# Reading an antibody interface on a Francisella recombinase

The target is a recombinase family protein from Francisella noatunensis, possibly a single domain of it, and the binder is an antibody Fv. Every structure and binding effect described here is computed, and none is measured.

Target: MSQRIGYIRVSSKNQNLDRQLEVMQKYNVEKLFQEKISARDTNREQLKELLKYTREKDVVYVESYSRLARSTADLLSLLDQFNKKGFGLCIR

Starting design: VH: QVQLVQSGAEVKKPGSSVKVSCKASGYSITDYELHWVRQAPGQGLEWIGWIDPDIGSTEYNEKFKGKATITADESTNTAYMELSSLRSEDTAVYYCARTDDFANFAYWGQGTLVTVSS VL: DIQMTQSPSTLSASVGDRVTITCRSSQSNPFPGVEILREWYQQKPGKAPKLLIYKASNLYSGVPARFSGSGSGTEFTLTISSLQPDDFATYYCFQEYVLSLTFGQGTKVEVK

The two are predicted to dock like this:
């Protein structure tokens, strides 16, 4: 059975977190991975945990592509992993 | 209540640059992504790029990489687009537009006409 | 790389007509599980565009029920079930797929 999985990556602002949580509720997200943006912003521990947790036919929900990756090359590499593992991706 | 108000029309010479502003009211610009879209006279809409002001991320249409620079200033609740090395082909109306939860261009500025002529 | 072909380019119609506008996207390197976002916009001369349809078939708030969107695969449509005087305008389709954000070239709906 496919599962709906959310990924949130936020700055210091609680208002942005609240809005993203509301969107995740509208998607009926069952498992949520939250990541804080740090000054270095080179460590994506929750994204790595999401990749370990997620199974074929699961769907990942994220607000935008900018929350998944910092560069086009990183995004395309991540999407290739999604495709190879059979993950769905919903944006917005 | 959400409103995007753009700076006024500009007349520029080829080779110069222009910086168009888009002041948001009714929300904080860090809450939503903001796009820039252009429309040359008698032509269709063309996506330039977007900014996520919360994390400072930008993305550009390949056609406008190196041409357009999109920035935002949270303290004034204002986004900007700068166009460099202007050519007559850059004559267009430039719009800013904000996302909503499920759509890309839910709220639009009034447009800024940039005319490039010698 | 992705091209959006909107048809027709111009459409002459009368009040009360059923109007259908079609957009077709070119084939691209697919990530088959990644959502394709499709939107429709209306624009009148001298004004900014106005959102009609988001996520292919959802009617935006305040948009009349005579507007509808549908489609799948490489083709999607906007339908106006009974054209009203306020509907004479130019219509643009839009697609977002990954980092490709593209408008169609537009369809002008004008009085027959």
């Amino acid at each position: 059975m496919s599962q709906r999985i959310g990924y949130i990556r936020v700055s210091s602002k609680n208002q942005n977190l609240d809005r993203q949580l509301e969107v995740m509720q509208k998607y009926n997200v069952e498992k949520l991975f939250q990541e804080k943006i740090s000054a270095r912003d080179t460590n994506r521990e929750q994204l790595k945990e999401l990749l370990k947790y997620t199974r074929e036919k699961d769907v990942v929900y994220v607000e935008s592509y900018s929350r998944l990756a910092r560069s086009t090359a990183d995004l395309l590499s991540l999407l290739d992993q999604f495709n190879k593992k059979g993950f769905g991706l919903c944006i917005r | 209540q959400v409103q995007l108000v753009q700076s006024g029309a500009e007349v520029k010479k080829p080779g110069s640059s222009v910086k168009v502003s888009c002041k948001a009211s009714g929300y904080s610009i860090t809450d939503y992504e903001l796009h820039w879209v252009r429309q040359a006279p008698g032509q269709g809409l063309e996506w330039i790029g977007w900014i996520d002001p919360d994390i400072g991320s930008t993305e550009y249409n390949e056609k406008f990489k190196g041409k357009a620079t999109i920035t935002a200033d949270e303290s004034t609740n204002t986004a900007y687009m700068e166009l460099s090395s202007l050519r007559s082909e850059d004559t267009a109306v430039y719009y800013c537009a904000r996302t909503d939860d499920f759509a890309n261009f839910a709220y639009w500025g009034q447009g800024t006409l940039v005319t490039v002529s010698s | 790389d992705i091209q959006m072909t909107q048809s027709p380019s111009t459409l002459s119609a009368s009040v009360g007509d059923r109007v259908t506008i079609t957009c077709r996207s070119s084939q691209s390197n697919p990530f088959p599980g990644v959502e394709i976002l499709r939107e429709w916009y209306q624009q009148k001369p001298g004004k900014a565009p106005k959102l009609l349809i988001y996520k292919a078939s959802n009617l935006y708030s305040g948009v009349p029920a005579r507007f509808s969107g549908s489609g799948s695969g490489t083709e999607f449509t906007l339908t106006i079930s009974s054209l009203q005087p306020d509907d004479f305008a130019t219509y643009y389709c839009f697609q977002e797929y990954v980092l490709s954000l593209t408008f169609g070239q537009g369809t002008k709906v004008e009085v027959k």

The prefixes H: and L: mark the antibody's heavy and light chains, and residues without a prefix belong to the target. Numbering is sequential along each chain and follows no antibody scheme.

The starting design meets several target arginines with acidic side chains. H:D52 and H:D54 form salt bridges with R67, H:D101 with R19, and H:E33 and L:E96 with R92. CDR-L1 runs beside a target strand, where L:G33 and L:E35 make backbone hydrogen bonds with L89. Nearby, L:F31, L:V98 and L:L99 cover a helical surface rich in leucine.

Each design below is built on the best one so far, called the baseline, and compared with it.

## 1. L:L99→R

The L:L99→R variant is predicted to associate with the target about as readily as the baseline. In CDR-L3, the leucine rests against Y65, T72 and L75. Arginine keeps the L75 contact, gives up Y65, and hydrogen-bonds to T72 and the backbone of A69. The new polar contacts may simply offset the lost packing. The baseline keeps leucine.

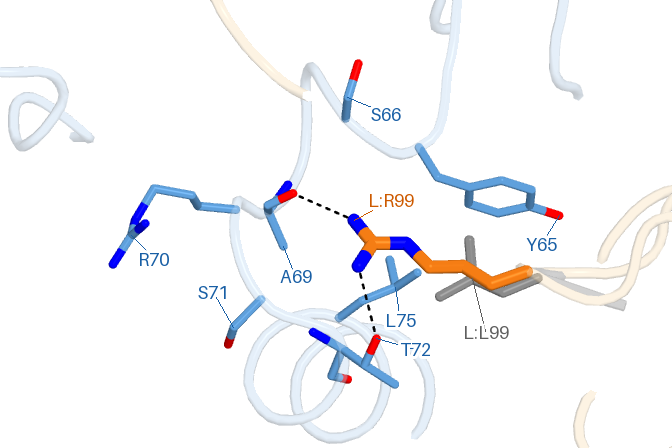
L:L99→R near Y65, A69, T72 and L75, with the old side chain in gray, the new one in orange and target residues in blue. Only one of the repeated predictions is pictured each time, with dashes for its possible hydrogen bonds; the text counts only contacts that most of the models share.

## 2. L:G33→R

With L:G33→R, predicted binding is tighter than the baseline's. Glycine at this CDR-L1 position offers only its backbone bond to L89. Arginine preserves that bond, lies along the loop residues G86 and F87, and hydrogen-bonds to both the side chain and backbone of N83. Its neighbor L:F31 also gains contact with N83.

A long side chain with a polar tip apparently reaches surface that glycine leaves unused. This design becomes the baseline.

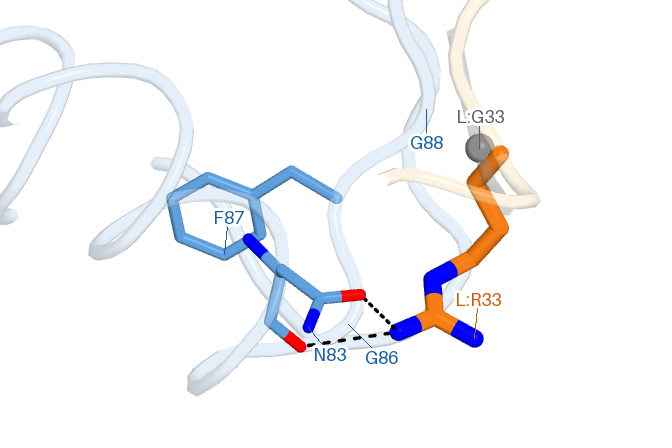
L:G33→R beside N83, G86, F87 and G88.

## 3. H:N104→I, L:P32→Q and L:Y97→K

Together, H:N104→I, L:P32→Q and L:Y97→K are expected to make a much looser binder. H:N104, in CDR-H3, hydrogen-bonds to R92, which the nonpolar isoleucine only grazes. The salt bridge from L:E96 to R92 disappears too. The light-chain positions stay peripheral before and after, with L:32 brushing N83 and L:97 brushing Y65.

Stripping polar partners from R92 is a plausible cause, but the swaps arrive together and none can be blamed individually. All are dropped.

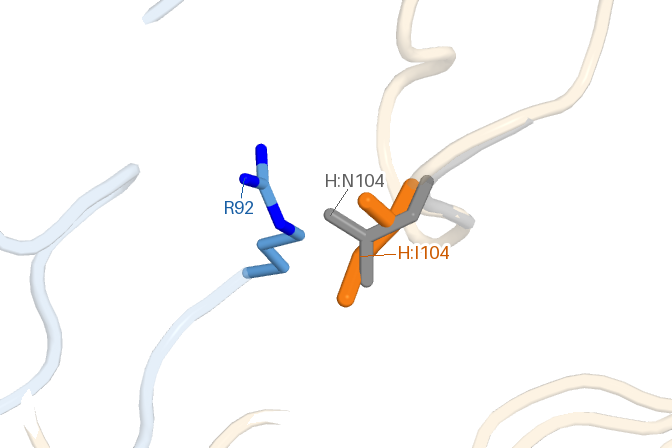
H:N104→I next to R92.

## 4. H:E33→Y, H:D54→Q and L:V98→S

For H:E33→Y, H:D54→Q and L:V98→S combined, predicted binding is far weaker. The variant has no reliable modelled placement on the target, so we can read only the old contacts.

H:E33, in CDR-H1, bonds to S64 and S66 and pairs with R92. H:D54, in CDR-H2, bonds to S11 and N16 and pairs with R67. L:V98 touches L79 and bonds to Y65 through its backbone. The swaps remove negative charge and hydrophobic surface at once, leaving the cause unresolved. The baseline stands.

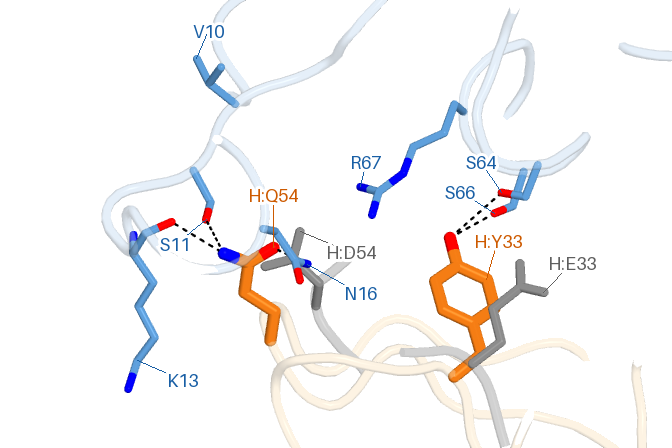
H:D54→Q and H:E33→Y with S11, N16, S64, S66 and R67.

## 5. H:I55→Y

Under H:I55→Y, computed binding holds roughly steady. This CDR-H2 isoleucine sits against I37, S66 and R67. Tyrosine keeps R67 and reaches R9 but leaves the other residues behind. Meanwhile H:T30 trades its bond to N16 for one to Q15. The larger ring seems to redistribute contact without a net gain, and isoleucine stays.

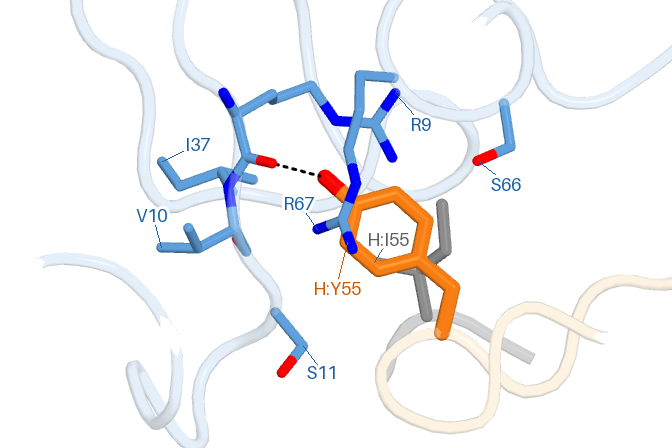
H:I55→Y among R9, I37, S66 and R67.

## 6. H:Y32→F

The H:Y32→F variant is expected to bind about as well as the baseline. Either ring at this CDR-H1 position lies against R19, on a target helix. Phenylalanine lacks only tyrosine's hydroxyl, so that group appears to contribute little. The baseline is unchanged.

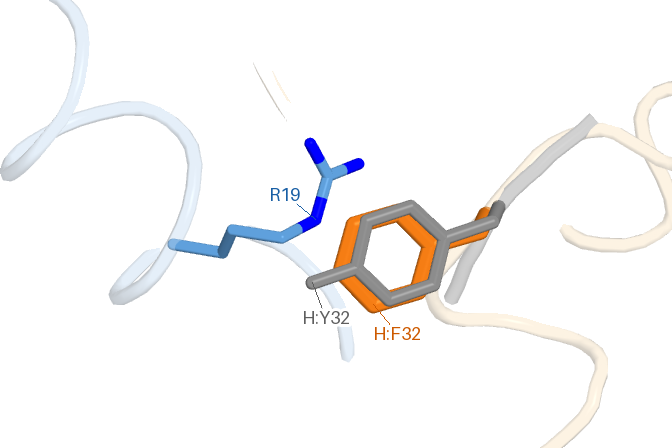
H:Y32→F against R19.

## 7. H:T30→I, L:R33→M and L:L99→R

The variant carrying H:T30→I, L:R33→M and L:L99→R is predicted to associate far less readily than the baseline. Isoleucine at H:30 keeps the contact with K13 and the backbone bond to N16, and adds contact with Q15. Methionine at L:33 touches F87 and G88 and retains the L89 bond, but loses the hydrogen bonds to N83. L:R99 makes the same trade as in design 1. Elsewhere, H:I55 slips off R67.

Since L:L99→R was neutral alone, the lost N83 bonds are a reasonable suspect, though this design cannot isolate them. None of the swaps is kept.

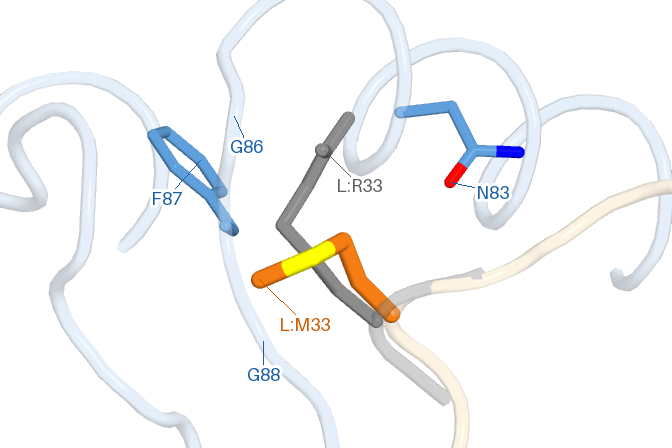
L:R33→M beside N83, G86, F87 and G88.

## 8. L:E35→N

Next comes L:E35→N, which is modelled as tighter than the baseline. Both residues at this CDR-L1 position pair with the backbone of L89, touch C90 and hydrogen-bond to the backbone of I91, so the contacts do not explain the gain. One possibility is that a short, neutral, polar side chain is easier to settle against the strand than a charged one. This design becomes the baseline.

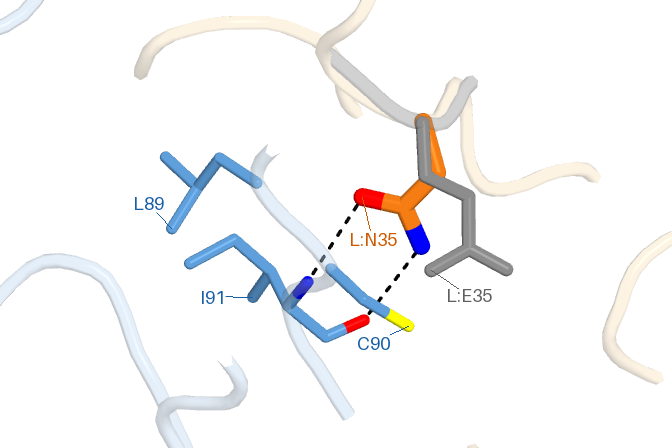
L:E35→N along L89, C90 and I91.

## 9. H:Y32→F, H:D54→F and L:P30→K

In the prediction, H:Y32→F, H:D54→F and L:P30→K together make a tighter binder. H:F32 still leans on R19. At H:54, the hydrogen bond to S11 and the salt bridge to R67 give way to a ring nestled among R9, V10, S11, Q15, N16, I37 and R67. The adjacent H:I55 gains contact with R9 and a backbone bond to R70. In CDR-L1, where proline only skims N83, L:K30 bonds to it through the backbone.

H:Y32→F was neutral alone, which points toward the other swaps. The broad packing of H:F54 is an attractive explanation, but its effect cannot be separated from that of L:K30. All three enter the baseline.

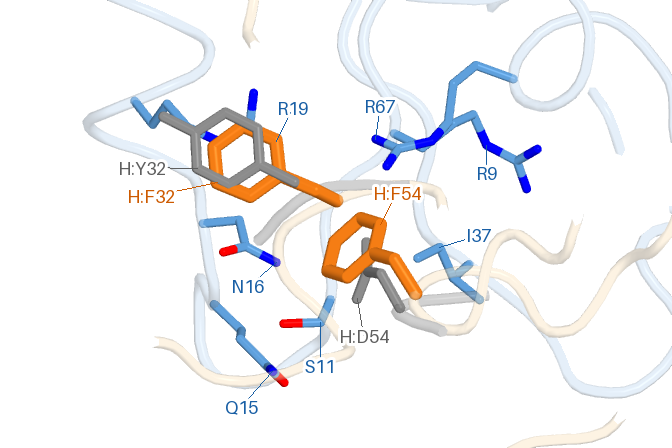
H:D54→F and H:Y32→F with R9, S11, Q15, N16, R19, I37 and R67.

## 10. H:D52→K

For H:D52→K, computed binding is much weaker. The CDR-H2 aspartate hydrogen-bonds to S66 and forms a salt bridge with R67, whereas lysine makes only glancing contact with S66. The disturbance spreads: H:E33 loses its links to S64 and R92, and H:T30 its bond to N16.

Putting a longer, positive side chain beside R67 probably turns attraction into repulsion and unsettles the neighboring contacts. Aspartate stays.

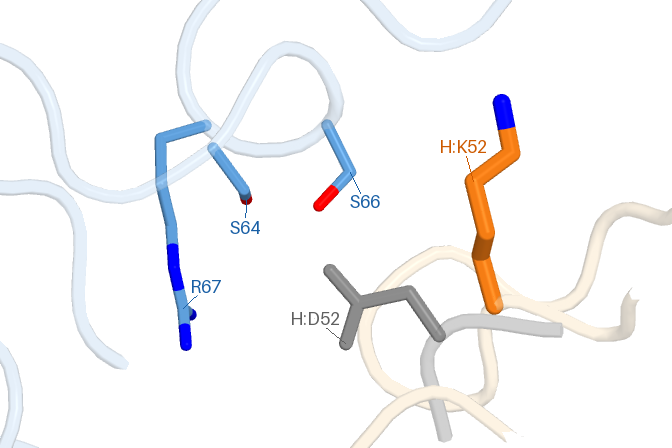
H:D52→K near S64, S66 and R67.

## 11. H:E33→Y

With H:E33→Y alone, predicted binding deteriorates sharply. As in design 4, no trustworthy bound arrangement emerges. Glutamate links S64, S66 and R92, and a bulky, uncharged ring probably cannot fit that polar site in the same way. This swap could therefore account for the earlier result, although its companions there remain untested alone. The baseline keeps glutamate.

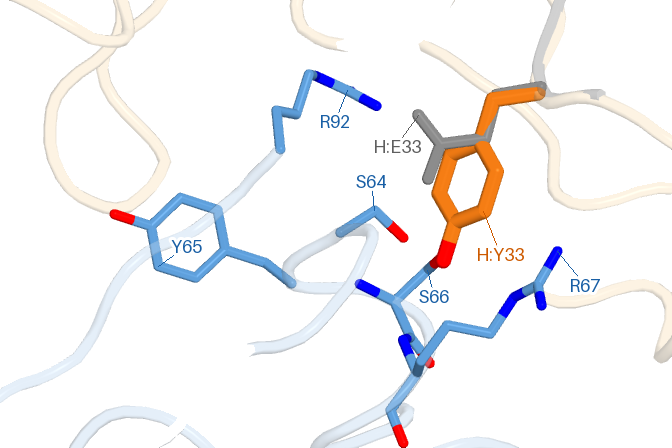
H:E33→Y laid onto the earlier design's pose, with S64, Y65, S66, R67 and R92.

## 12. L:N35→M

The L:N35→M variant is expected to bind less tightly than the baseline. Methionine retains the L89 backbone pairing and the C90 contact but loses the hydrogen bond to I91, which both glutamate and asparagine make. H:F102 also withdraws from V23 and R92, and L:K30 loses its bond to N83.

Being uncharged is evidently not enough here, and the position seems to need a polar group as well. Asparagine stays.

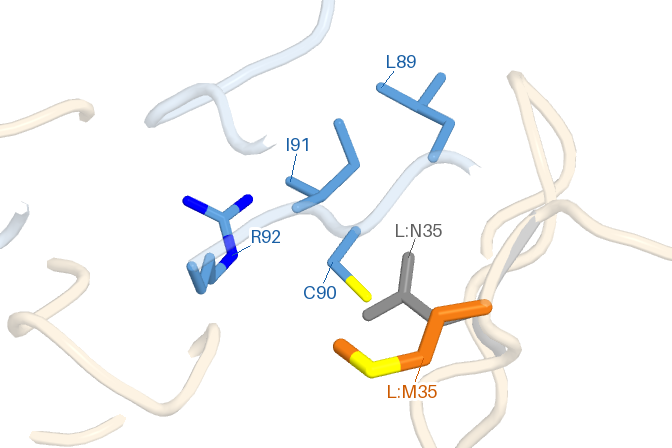
L:N35→M along L89, C90, I91 and R92.

## 13. H:D31→F, H:I55→Q and L:V34→A

With H:D31→F, H:I55→Q and L:V34→A, the antibody is predicted to associate far less readily, and its position on the target is uncertain. In the baseline, H:D31 in CDR-H1 hydrogen-bonds to N16 and, through its backbone, to R19. H:I55 lies among R9, I37, S66 and R67, while L:V34 in CDR-L1 touches L89.

The swaps make a polar site bulky and hydrophobic, make a packing residue polar, and shrink another. Any of these could matter, and none is carried forward.

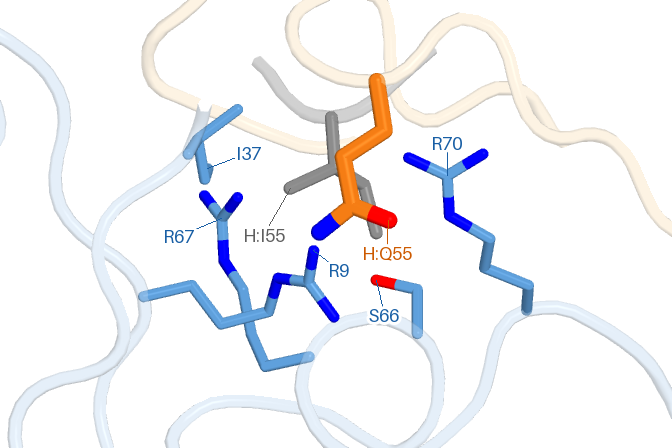
H:I55→Q among R9, I37, S66, R67 and R70.

## 14. L:R33→Y

Modelling rates L:R33→Y as looser than the baseline. Tyrosine keeps the L89 backbone bond and touches G86, but loses F87 and the hydrogen bonds to N83. L:F31 also parts from N83.

Glycine, methionine and tyrosine all maintain the strand pairing here, yet only arginine bonds to N83. That suggests its reach and polar tip matter more than bulk, and it remains in the baseline.

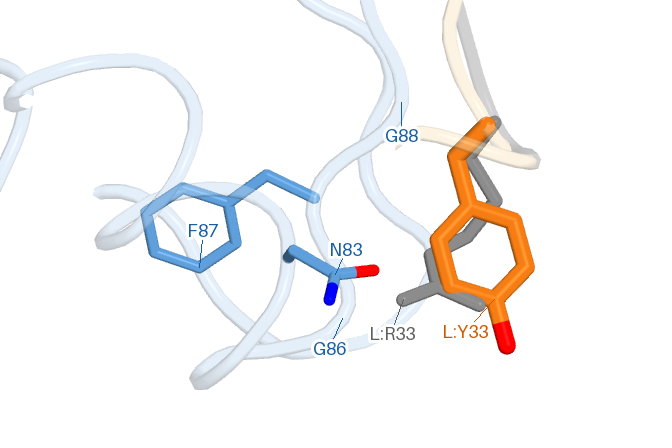
L:R33→Y beside N83, G86, F87 and G88.

## 15. H:T99→H

By computation, H:T99→H leaves the binder about equally tight. This CDR-H3 threonine hardly reaches R92, and histidine instead rests against E63. Around it, H:D52 gains a salt bridge to R9 and H:D31 shifts its backbone bond from R19 to R67. H:T30 loses its bond to N16, and H:E33 its salt bridge to R92.

The gains and losses appear to cancel, so even that salt bridge is not indispensable in every setting. Threonine stays.

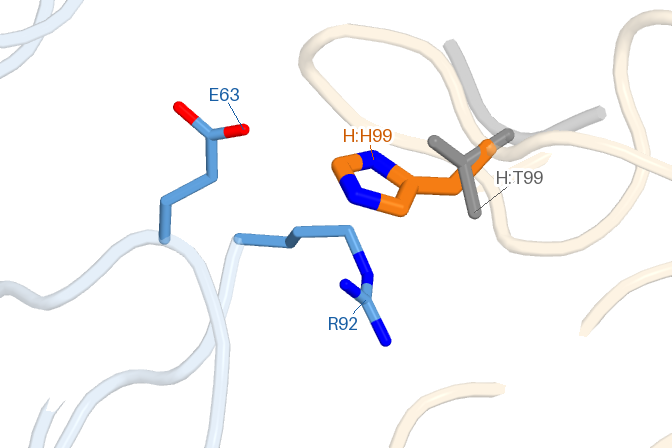
H:T99→H with E63 and R92.

## The resulting design

Design 9 is the best overall. It carries H:Y32→F, H:D54→F, L:P30→K, L:G33→R and L:E35→N. It is predicted to bind far better than the starting design, with a confidently modelled interface.

Final design: VH: QVQLVQSGAEVKKPGSSVKVSCKASGYSITDFELHWVRQAPGQGLEWIGWIDPFIGSTEYNEKFKGKATITADESTNTAYMELSSLRSEDTAVYYCARTDDFANFAYWGQGTLVTVSS VL: DIQMTQSPSTLSASVGDRVTITCRSSQSNKFPRVNILREWYQQKPGKAPKLLIYKASNLYSGVPARFSGSGSGTEFTLTISSLQPDDFATYYCFQEYVLSLTFGQGTKVEVK

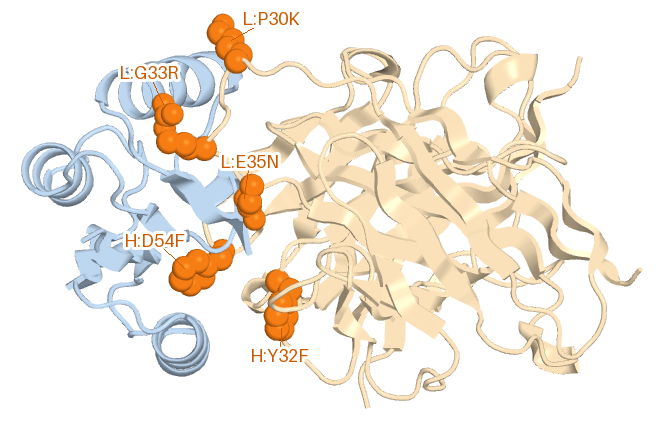
The whole final complex, with the target in pale blue, the binder in pale orange and side chains that differ from the start as orange spheres.

## What this target wants

The predictions favor acidic residues at H:E33 and H:D52, facing S64, S66, R67 and R92. A bulky ring at the first or a positive charge at the second is very costly to predicted binding. Keeping H:N104 and L:E96 as polar partners for R92 also looks prudent, though neither was varied alone.

Along the L89 to I91 strand, the predictions favor backbone pairing from CDR-L1, with arginine at L:33 to reach N83 and a short, neutral, polar residue at L:35. Avoid side chains that give up those hydrogen bonds.

The best design also sets phenylalanine at H:54 into the site around R9, I37 and R67, and lysine at L:30 beside N83, but these are supported only in combination. There appears to be more freedom at H:32, H:55, H:99 and L:99, where the single swaps tried leave predicted binding about the same.